A binder for this site has to cover hydrophobic side chains on a largely helical surface while accommodating the charged and polar groups among them. The target is a Eubacteriales response regulator containing a CheY-like receiver domain and a GGDEF domain, and the sequence used may be a single domain of it.

Target sequence: MSHYLDKLKAGGVDVSGTMDRFMNNEDLYKRILKKFLADTSFSDAAKAKEEGRDEDAQMYIHTLKGVSANLGLTPIFTITDEMMQHFRSDNLEAAYGLFDPLKETYDKFIKLINEI

Starting binder, a 121-residue nanobody: EVQLVESGGGLVKPGGSLRLSCAASGFSISEFLLAWFRQAPGKEREFVSAIFVSGLTDYVDSVKGRFTISRDNAKNSLYLQMNSLRAEDTAVYYCAAPNRGIDTGVGGDYWGQGTLVTVSS

The two are predicted to dock like this:
């Protein structure tokens, strides 16, 4: 297992399950994971929330959930999945109450991915 | 039943174009990172292009500017527009949908049967 995969595992990534999805091709996973740095779903969600565009914010959180699932970023997936449950039950306050924990977790992974 | 079915391959002259399609059934492509791979005779399967759930795309350098990946969630289909084809693009092309993460309960990778692209005079 490459050193960068050990770092990701320590950060909460489901490395073994994710490698199965990428045919155990570490170079492909790293390539696609680095591309995640260009994904704007989180910043778009934050901007939509700030601007009162609630349907857009829900759409961007749903997108971030899907991307995090594909990449094995389990802590981001867990928070966004809970946010989506609140959106679906029309509890906007509860969904938005999770933005601070999401930002903290997201920033951690951006830092980890930049270091690999 | 989960299936990915590629089509649109064929024989084309250098400089020509082909549009590959990948029809998915048994699941919704909207929640997956989707990809095209190819395998030339006697070689290992190689990455060609991917499209994120967000719409962000990635391409291997050898096809940048010539190939365009896209998808149509309403038709549950993935596409690869291949322009300015070269002999070295000759391969069987596969679409792929990696399994979702730990929360979906979906096991294994999804692959199509492949479609042959031959670029030859």
């Amino acid at each position: 297992m490459s050193h960068y995969l050990d770092k990701l595992k320590a950060g909460g990534v489901d490395v073994s399950g994710t490698m199965d999805r990428f045919m155990n091709n570490e170079d492909l996973y790293k390539r696609i994971l680095k591309k995640f740095l260009a994904d704007t779903s989180f910043s778009d969600a934050a901007k939509a929330k700030e601007e009162g565009r609630d349907e857009d914010a829900q759409m961007y959180i749903h997108t971030l959930k899907g991307v995090s699932a594909n990449l094995g970023l389990t802590p981001i997936f867990t928070i966004t999945d809970e946010m989506m449950q609140h959106f679906r039950s029309d509890n906007l306050e509860a969904a938005y109450g999770l933005f601070d924990p999401l930002k903290e977790t997201y920033d951690k992974f951006i830092k980890l991915i930049n270091e690999i | 039943e989960v299936q990915l079915v590629e089509s649109g391959g064929g024989l084309v002259k250098p400089g020509g174009s082909l549009r590959l399609s990948c029809a998915a059934s048994g699941f919704s492509i909207s929640e997956f990172l989707l990809a095209w791979f190819r395998q030339a005779p006697g070689k290992e399967r190689e990455f060609v292009s991917a499209i994120f759930v967000s719409g962000l795309t990635d391409y291997v350098d050898s096809v940048k500017g010539r190939f365009t990946i896209s998808r149509d969630n309403a038709k549950n289909s993935l596409y690869l527009q291949m322009n300015s084809l070269r002999a070295e693009d000759t391969a069987v092309y596969y679409c792929a949908a990696p399994n979702r993460g730990i929360d979906t309960g979906v096991g294994g990778d999804y692959w199509g049967q492949g479609t042959l692209v031959t670029v030859s005079s």

All structures and outcomes here come from computed models of the complex, not from measurements. Numbering runs sequentially along each chain rather than by an antibody scheme. Every mutation is in the binder, and each round is compared with the parent, the best design so far.

In round 1, if L33G and N99K are introduced, binding is predicted to weaken greatly. In the parent, L33 in CDR1 rests against target N70 and hydrogen-bonds to it through the backbone, while N99 in CDR3 meets target R21. The variant cannot be placed reliably, so neither mutation can be singled out.

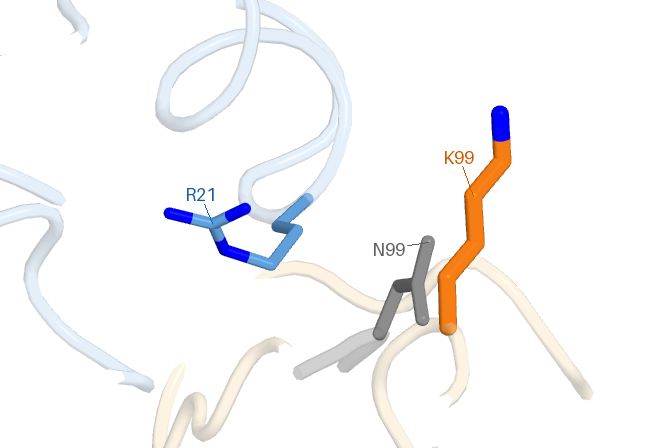
N99K laid onto the parent's pose near target R21, with the old side chain gray, the new one orange and target residues blue. The close-ups each come from a single predicted structure, whose polar contacts are dashed; the text goes by what most predictions agree on, which may be fewer bonds.

For round 2, L56I with D109Y, the predicted outcome is essentially unchanged affinity. In CDR2, isoleucine keeps leucine's contacts with target K35, A38 and D39, as a similar aliphatic group might. In CDR3, tyrosine stays against target R21 and also reaches F22, without evident net benefit.

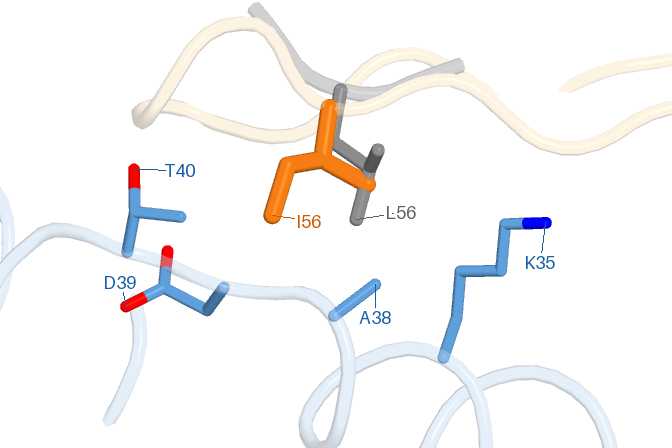
L56I beside target K35, A38, D39 and T40.

The modeled complex in round 3 suggests that D109P tightens binding greatly. The side chain moves from target R21 to M23, which framework residues F37 and W111 already touch. Proline plausibly extends this hydrophobic cluster and may stiffen the loop. Binder K64 also no longer lies near the like charge of target R31. This variant becomes the parent.

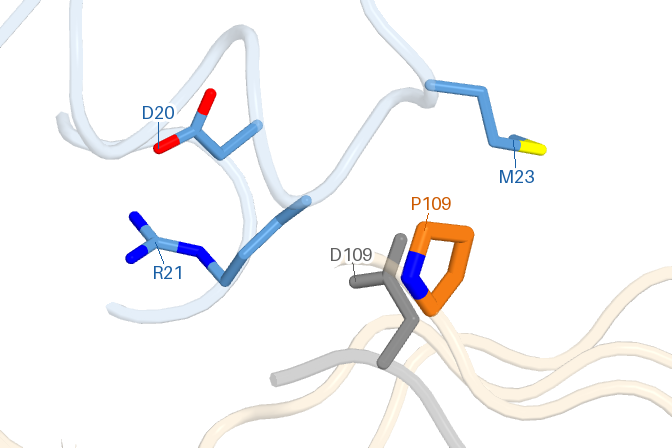
D109P with target D20, R21 and M23.

Owing to S54W and N99E in round 4, the complex is predicted to weaken sharply. S54 in CDR2 gives up its hydrogen bond to target D39, and the tryptophan lies against V67 instead. Binder E99 finds no steady partner. The pose shifts, separating binder F52 from target K35 and F36.

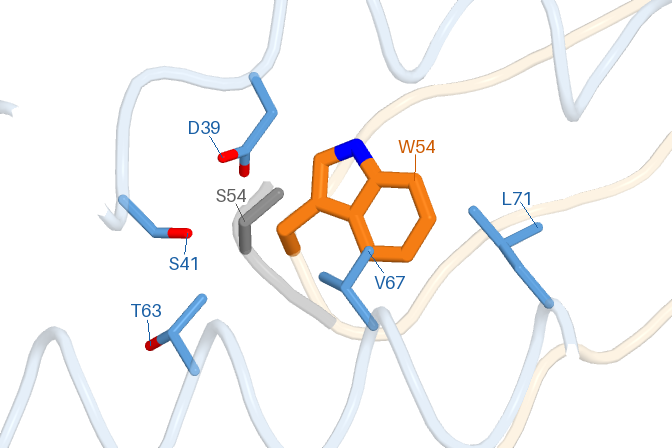
S54W among target D39, S41, T63, V67 and L71.

In round 5, the D58K variant's predicted affinity sinks far below the parent's. D58 in CDR2 forms a salt bridge with target R31 and lies against K35. Lysine puts a positive charge beside both, and repulsion is a likely reason that no dependable pose emerges.

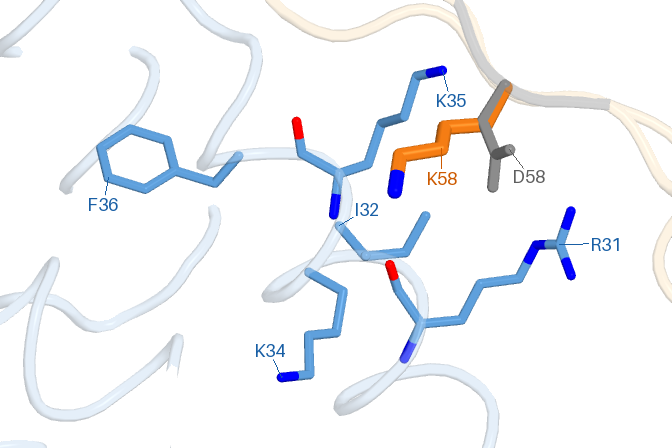
D58K laid onto the parent's pose near target R31, K34 and K35.

Round 6 combines P98L and G101E in CDR3, and the variant is predicted to associate more readily. Proline only grazed target R21, whereas leucine reaches M23 and joins the nonpolar cluster. Binder E101 merely brushes target A69. Elsewhere, binder L33, N99 and P109 gain contact with target F22, N70 and R21, respectively. Leucine is the tempting explanation, but it is never tested alone. Both mutations carry forward.

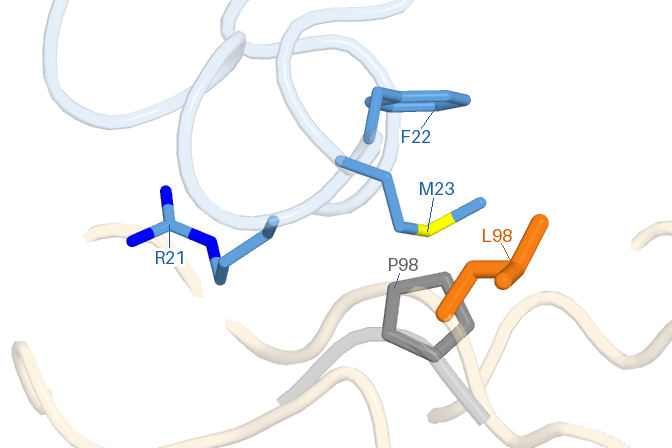
P98L beside target R21, F22 and M23.

If T57R is introduced in round 7, predicted binding stays about the same. This CDR2 residue hydrogen-bonds to target K35 through its backbone, which arginine can do as well as threonine. The parent is kept.

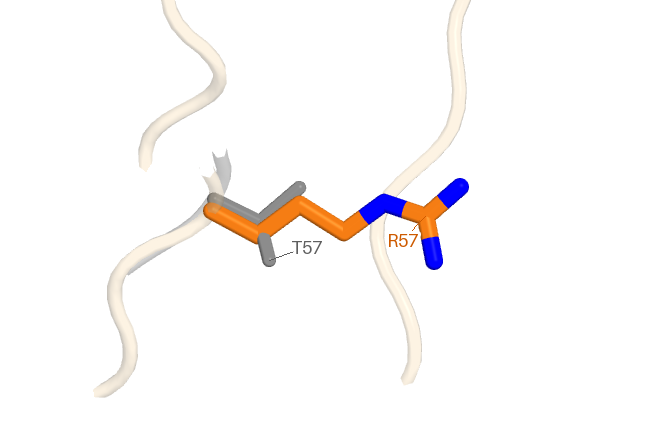
T57R, with no target residue close enough to draw.

For round 8, L56A with N99Y, the prediction is a large loss of affinity. Alanine removes most of the side chain that covered target K35, A38 and D39. Binder N99 now sits against target R21, F22 and N70, hydrogen-bonding to R21 and N70, and tyrosine may be too bulky there. Without a reliable pose, both explanations remain guesses.

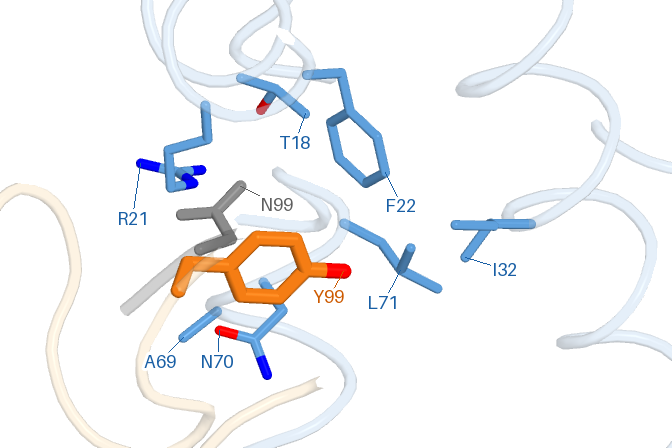
N99Y among target residues including R21, F22 and N70.

The round 9 model suggests that R100Y with G107D loosens binding. These CDR3 positions touch the target lightly at most, before or after. Neighboring N99 loses its hydrogen bond to target R21, so the cost may come indirectly, through the loop's shape.

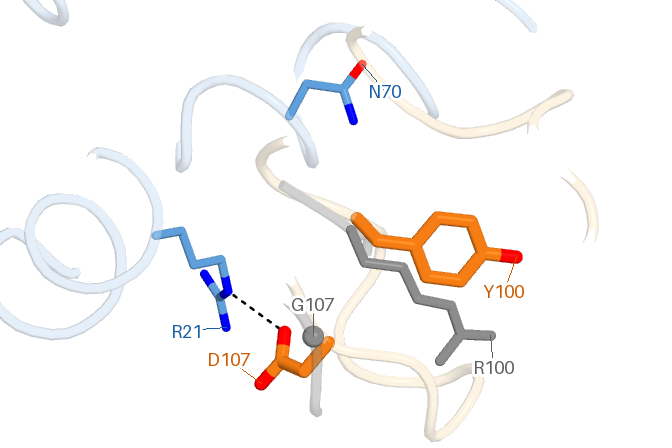
R100Y and G107D near target R21 and N70.

Owing to A50F and N99E in round 10, the modeled complex weakens greatly. In CDR2, alanine just reached target I32, and phenylalanine presses on both I32 and K35. However, binder E99 loses asparagine's hydrogen bonds, and L98 and P109 both leave target M23. The new contact apparently cannot make up for a disturbed CDR3.

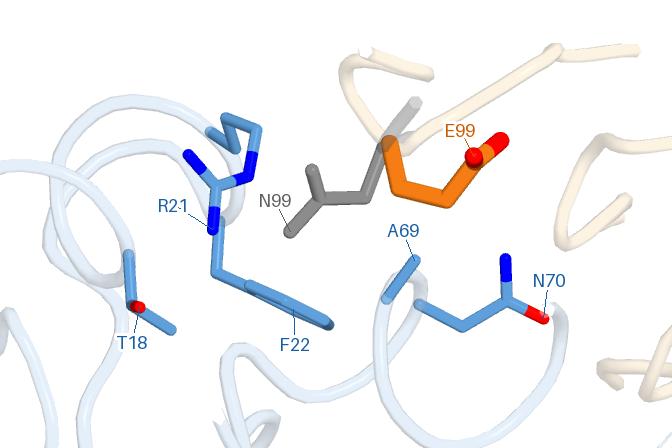
N99E near target T18, R21, F22, A69 and N70.

Round 11 tests S54W alone, and predicted affinity falls far below the parent's. Tryptophan contacts target T63 and V67 but again forfeits the hydrogen bond to D39. This mutation could therefore account for round 4 by itself. A small hydroxyl seems to suit this spot better than a large ring.

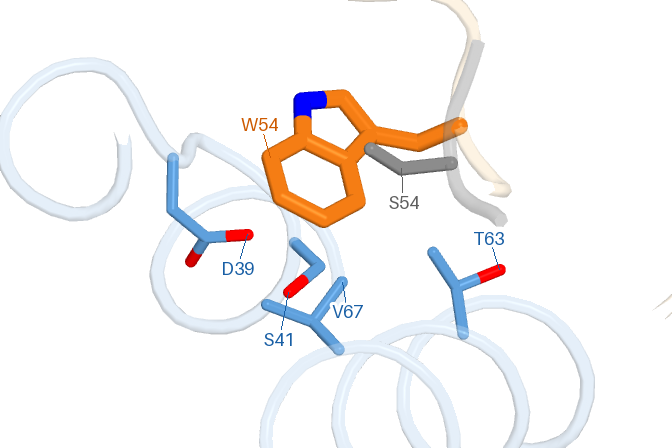
S54W with target D39, S41, T63 and V67.

The P109N variant of round 12 is expected to associate less readily. Asparagine gains a hydrogen bond to the backbone of target R21 but loses proline's contact with M23. Binder L98 also leaves that methionine, and binder N99 loses hydrogen bonds, consistent with proline helping to organize the loop.

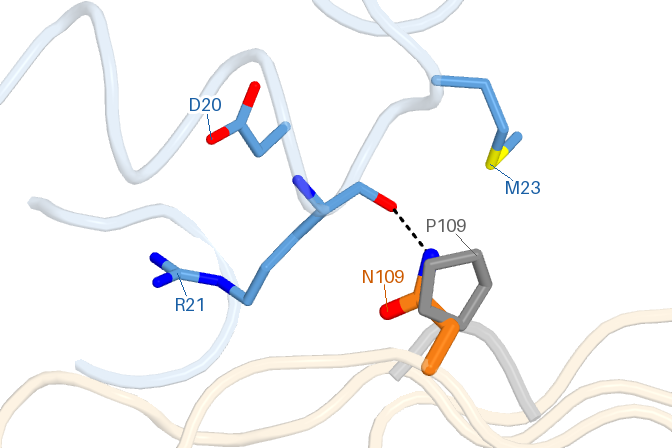
P109N beside target D20, R21 and M23.

If I102T and G108M enter CDR3 in round 13, predicted binding holds about level. Isoleucine touched target A69, G72, T74 and F77, while threonine keeps only F77. Methionine skims target D20, much as glycine skimmed R21. This edge of the interface seems tolerant, and the parent stays.

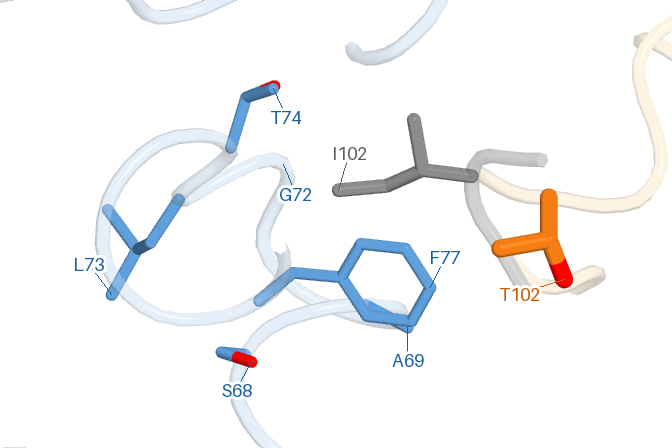
I102T near target A69, G72, T74 and F77.

For F32K in round 14, the predicted outcome is no real change in affinity. Either CDR1 side chain only grazes target N70. Binder E31 gains a hydrogen bond to target H62, perhaps offsetting lost contacts of binder L98 and P109 with target M23 and R21. The mutation is not kept.

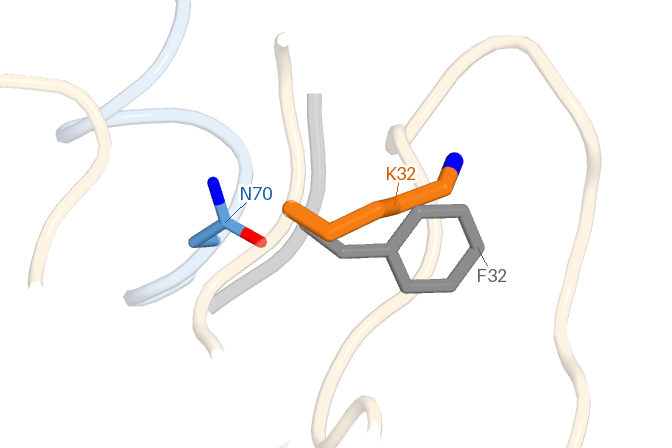
F32K beside target N70.

The round 15 model suggests that L56D with R100T loosens binding greatly. Aspartate loses leucine's hold on target K35, A38 and D39, possibly because D39 repels it, and binder S54 loses its hydrogen bond to that same residue. Binder position 100 remains marginal, though neighboring N99 loses hydrogen bonds, so either mutation may contribute.

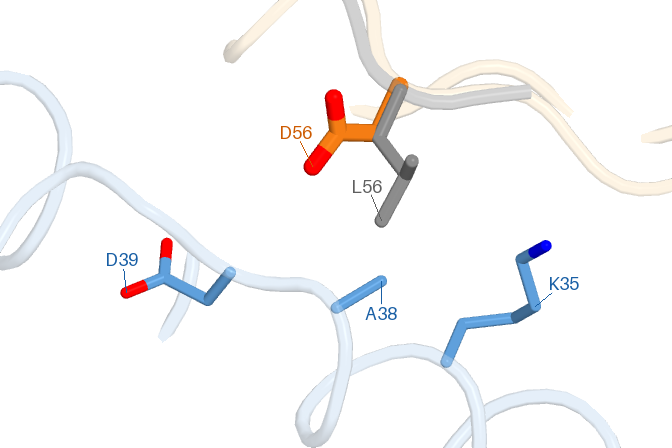
L56D with target K35, A38 and D39.

Owing to L33T and N99D in round 16, the complex is predicted to weaken severely, and its pose becomes uncertain. Both parent residues lie against target F22 and N70. Threonine offers less nonpolar reach than leucine, and aspartate replaces a neutral amide with a charge that may be costly to bury.

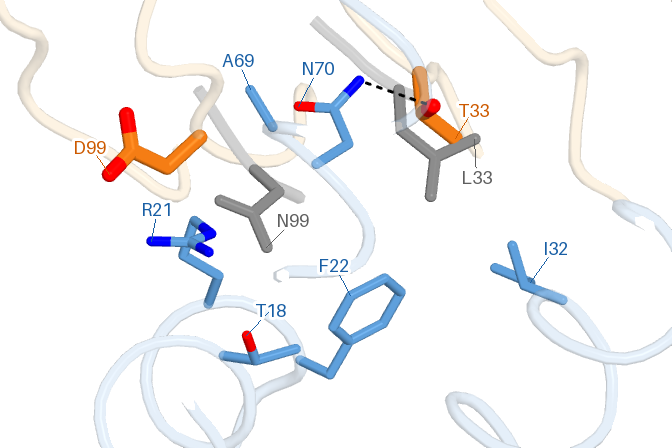
N99D and L33T among target residues including R21, F22 and N70.

In round 17, the N99G variant's predicted affinity rises above the parent's. Glycine gives up asparagine's hydrogen bonds and hardly touches target R21 and N70. However, binder L98 gains a backbone hydrogen bond to target R21 and contact with F22. Removing the side chain may let the loop settle more favorably, even with binder R100 now near the like charge of target R21. This variant becomes the parent.

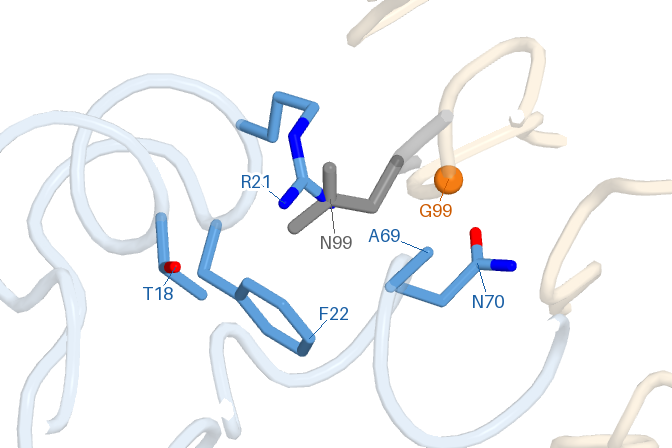
N99G near target T18, R21, F22, A69 and N70.

With L33H and G99D in round 18, the binder is predicted to associate far less readily, and no trustworthy pose is found. Histidine puts a polar ring where leucine met target F22 and N70, and aspartate adds bulk and charge nearby. Either could be responsible.

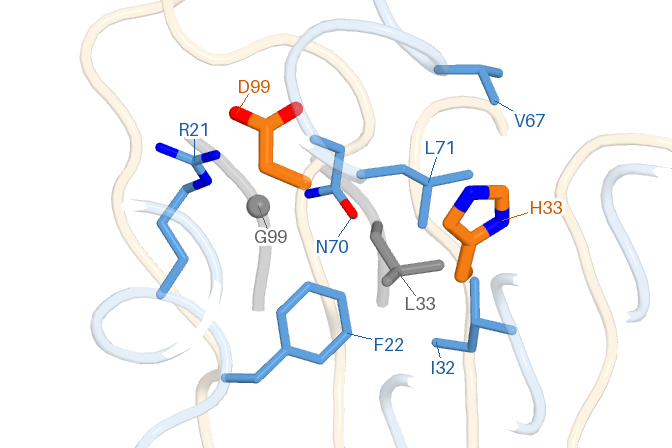
L33H and G99D among target residues including R21, F22, V67 and N70.

If F32Y is introduced in round 19, binding is expected to stay about the same. Tyrosine, like phenylalanine and lysine, makes only glancing contact with target N70, so the parent is retained.

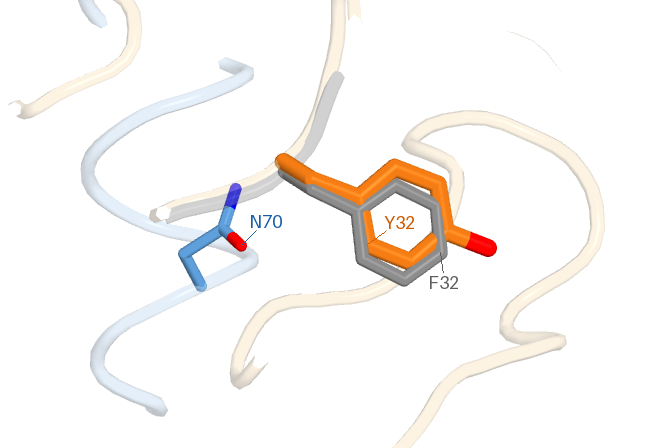
F32Y beside target N70.

The best design overall is the round 17 variant, which carries P98L, N99G, G101E and D109P. Its interface is modeled with confidence, and its predicted binding is far better than that of the start.

Final sequence: EVQLVESGGGLVKPGGSLRLSCAASGFSISEFLLAWFRQAPGKEREFVSAIFVSGLTDYVDSVKGRFTISRDNAKNSLYLQMNSLRAEDTAVYYCAALGREIDTGVGGPYWGQGTLVTVSS

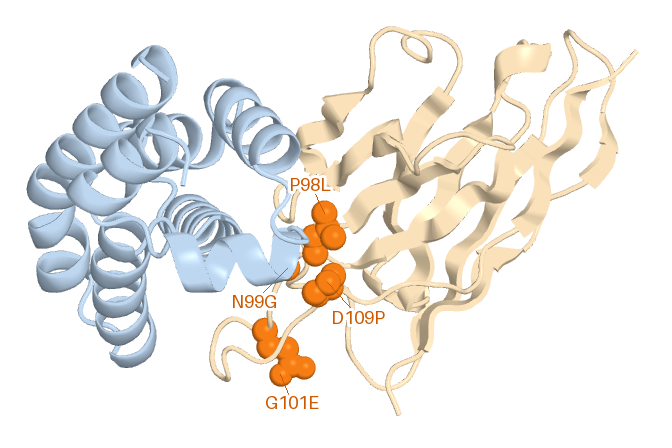
The whole final complex, with the target pale blue, the binder pale orange and side chains that differ from the start as orange spheres.

The predictions favor a binder that covers target F22 and M23 with nonpolar side chains, here L33, F37, L98, P109 and W111. Proline at binder position 109 has the clearest support, while positions 33 and 98 change only alongside other mutations. At binder position 99 the models prefer glycine to asparagine. Every variant with a charged or aromatic residue there fares much worse, although each carries a second mutation.

Along the target helix bearing R31 and K35, the models favor an acid at binder position 58, a leucine-sized aliphatic group at 56, and a small hydrogen-bond donor at 54 facing target D39. Binder F52 covers target I32, F36 and V67 but is never varied, while binder positions 32, 57, 102 and 108 tolerate the substitutions tried. The predictions argue against a positive charge at 58, a bulky ring at 54 and, less certainly, small or polar replacements for the leucines at 33 and 56.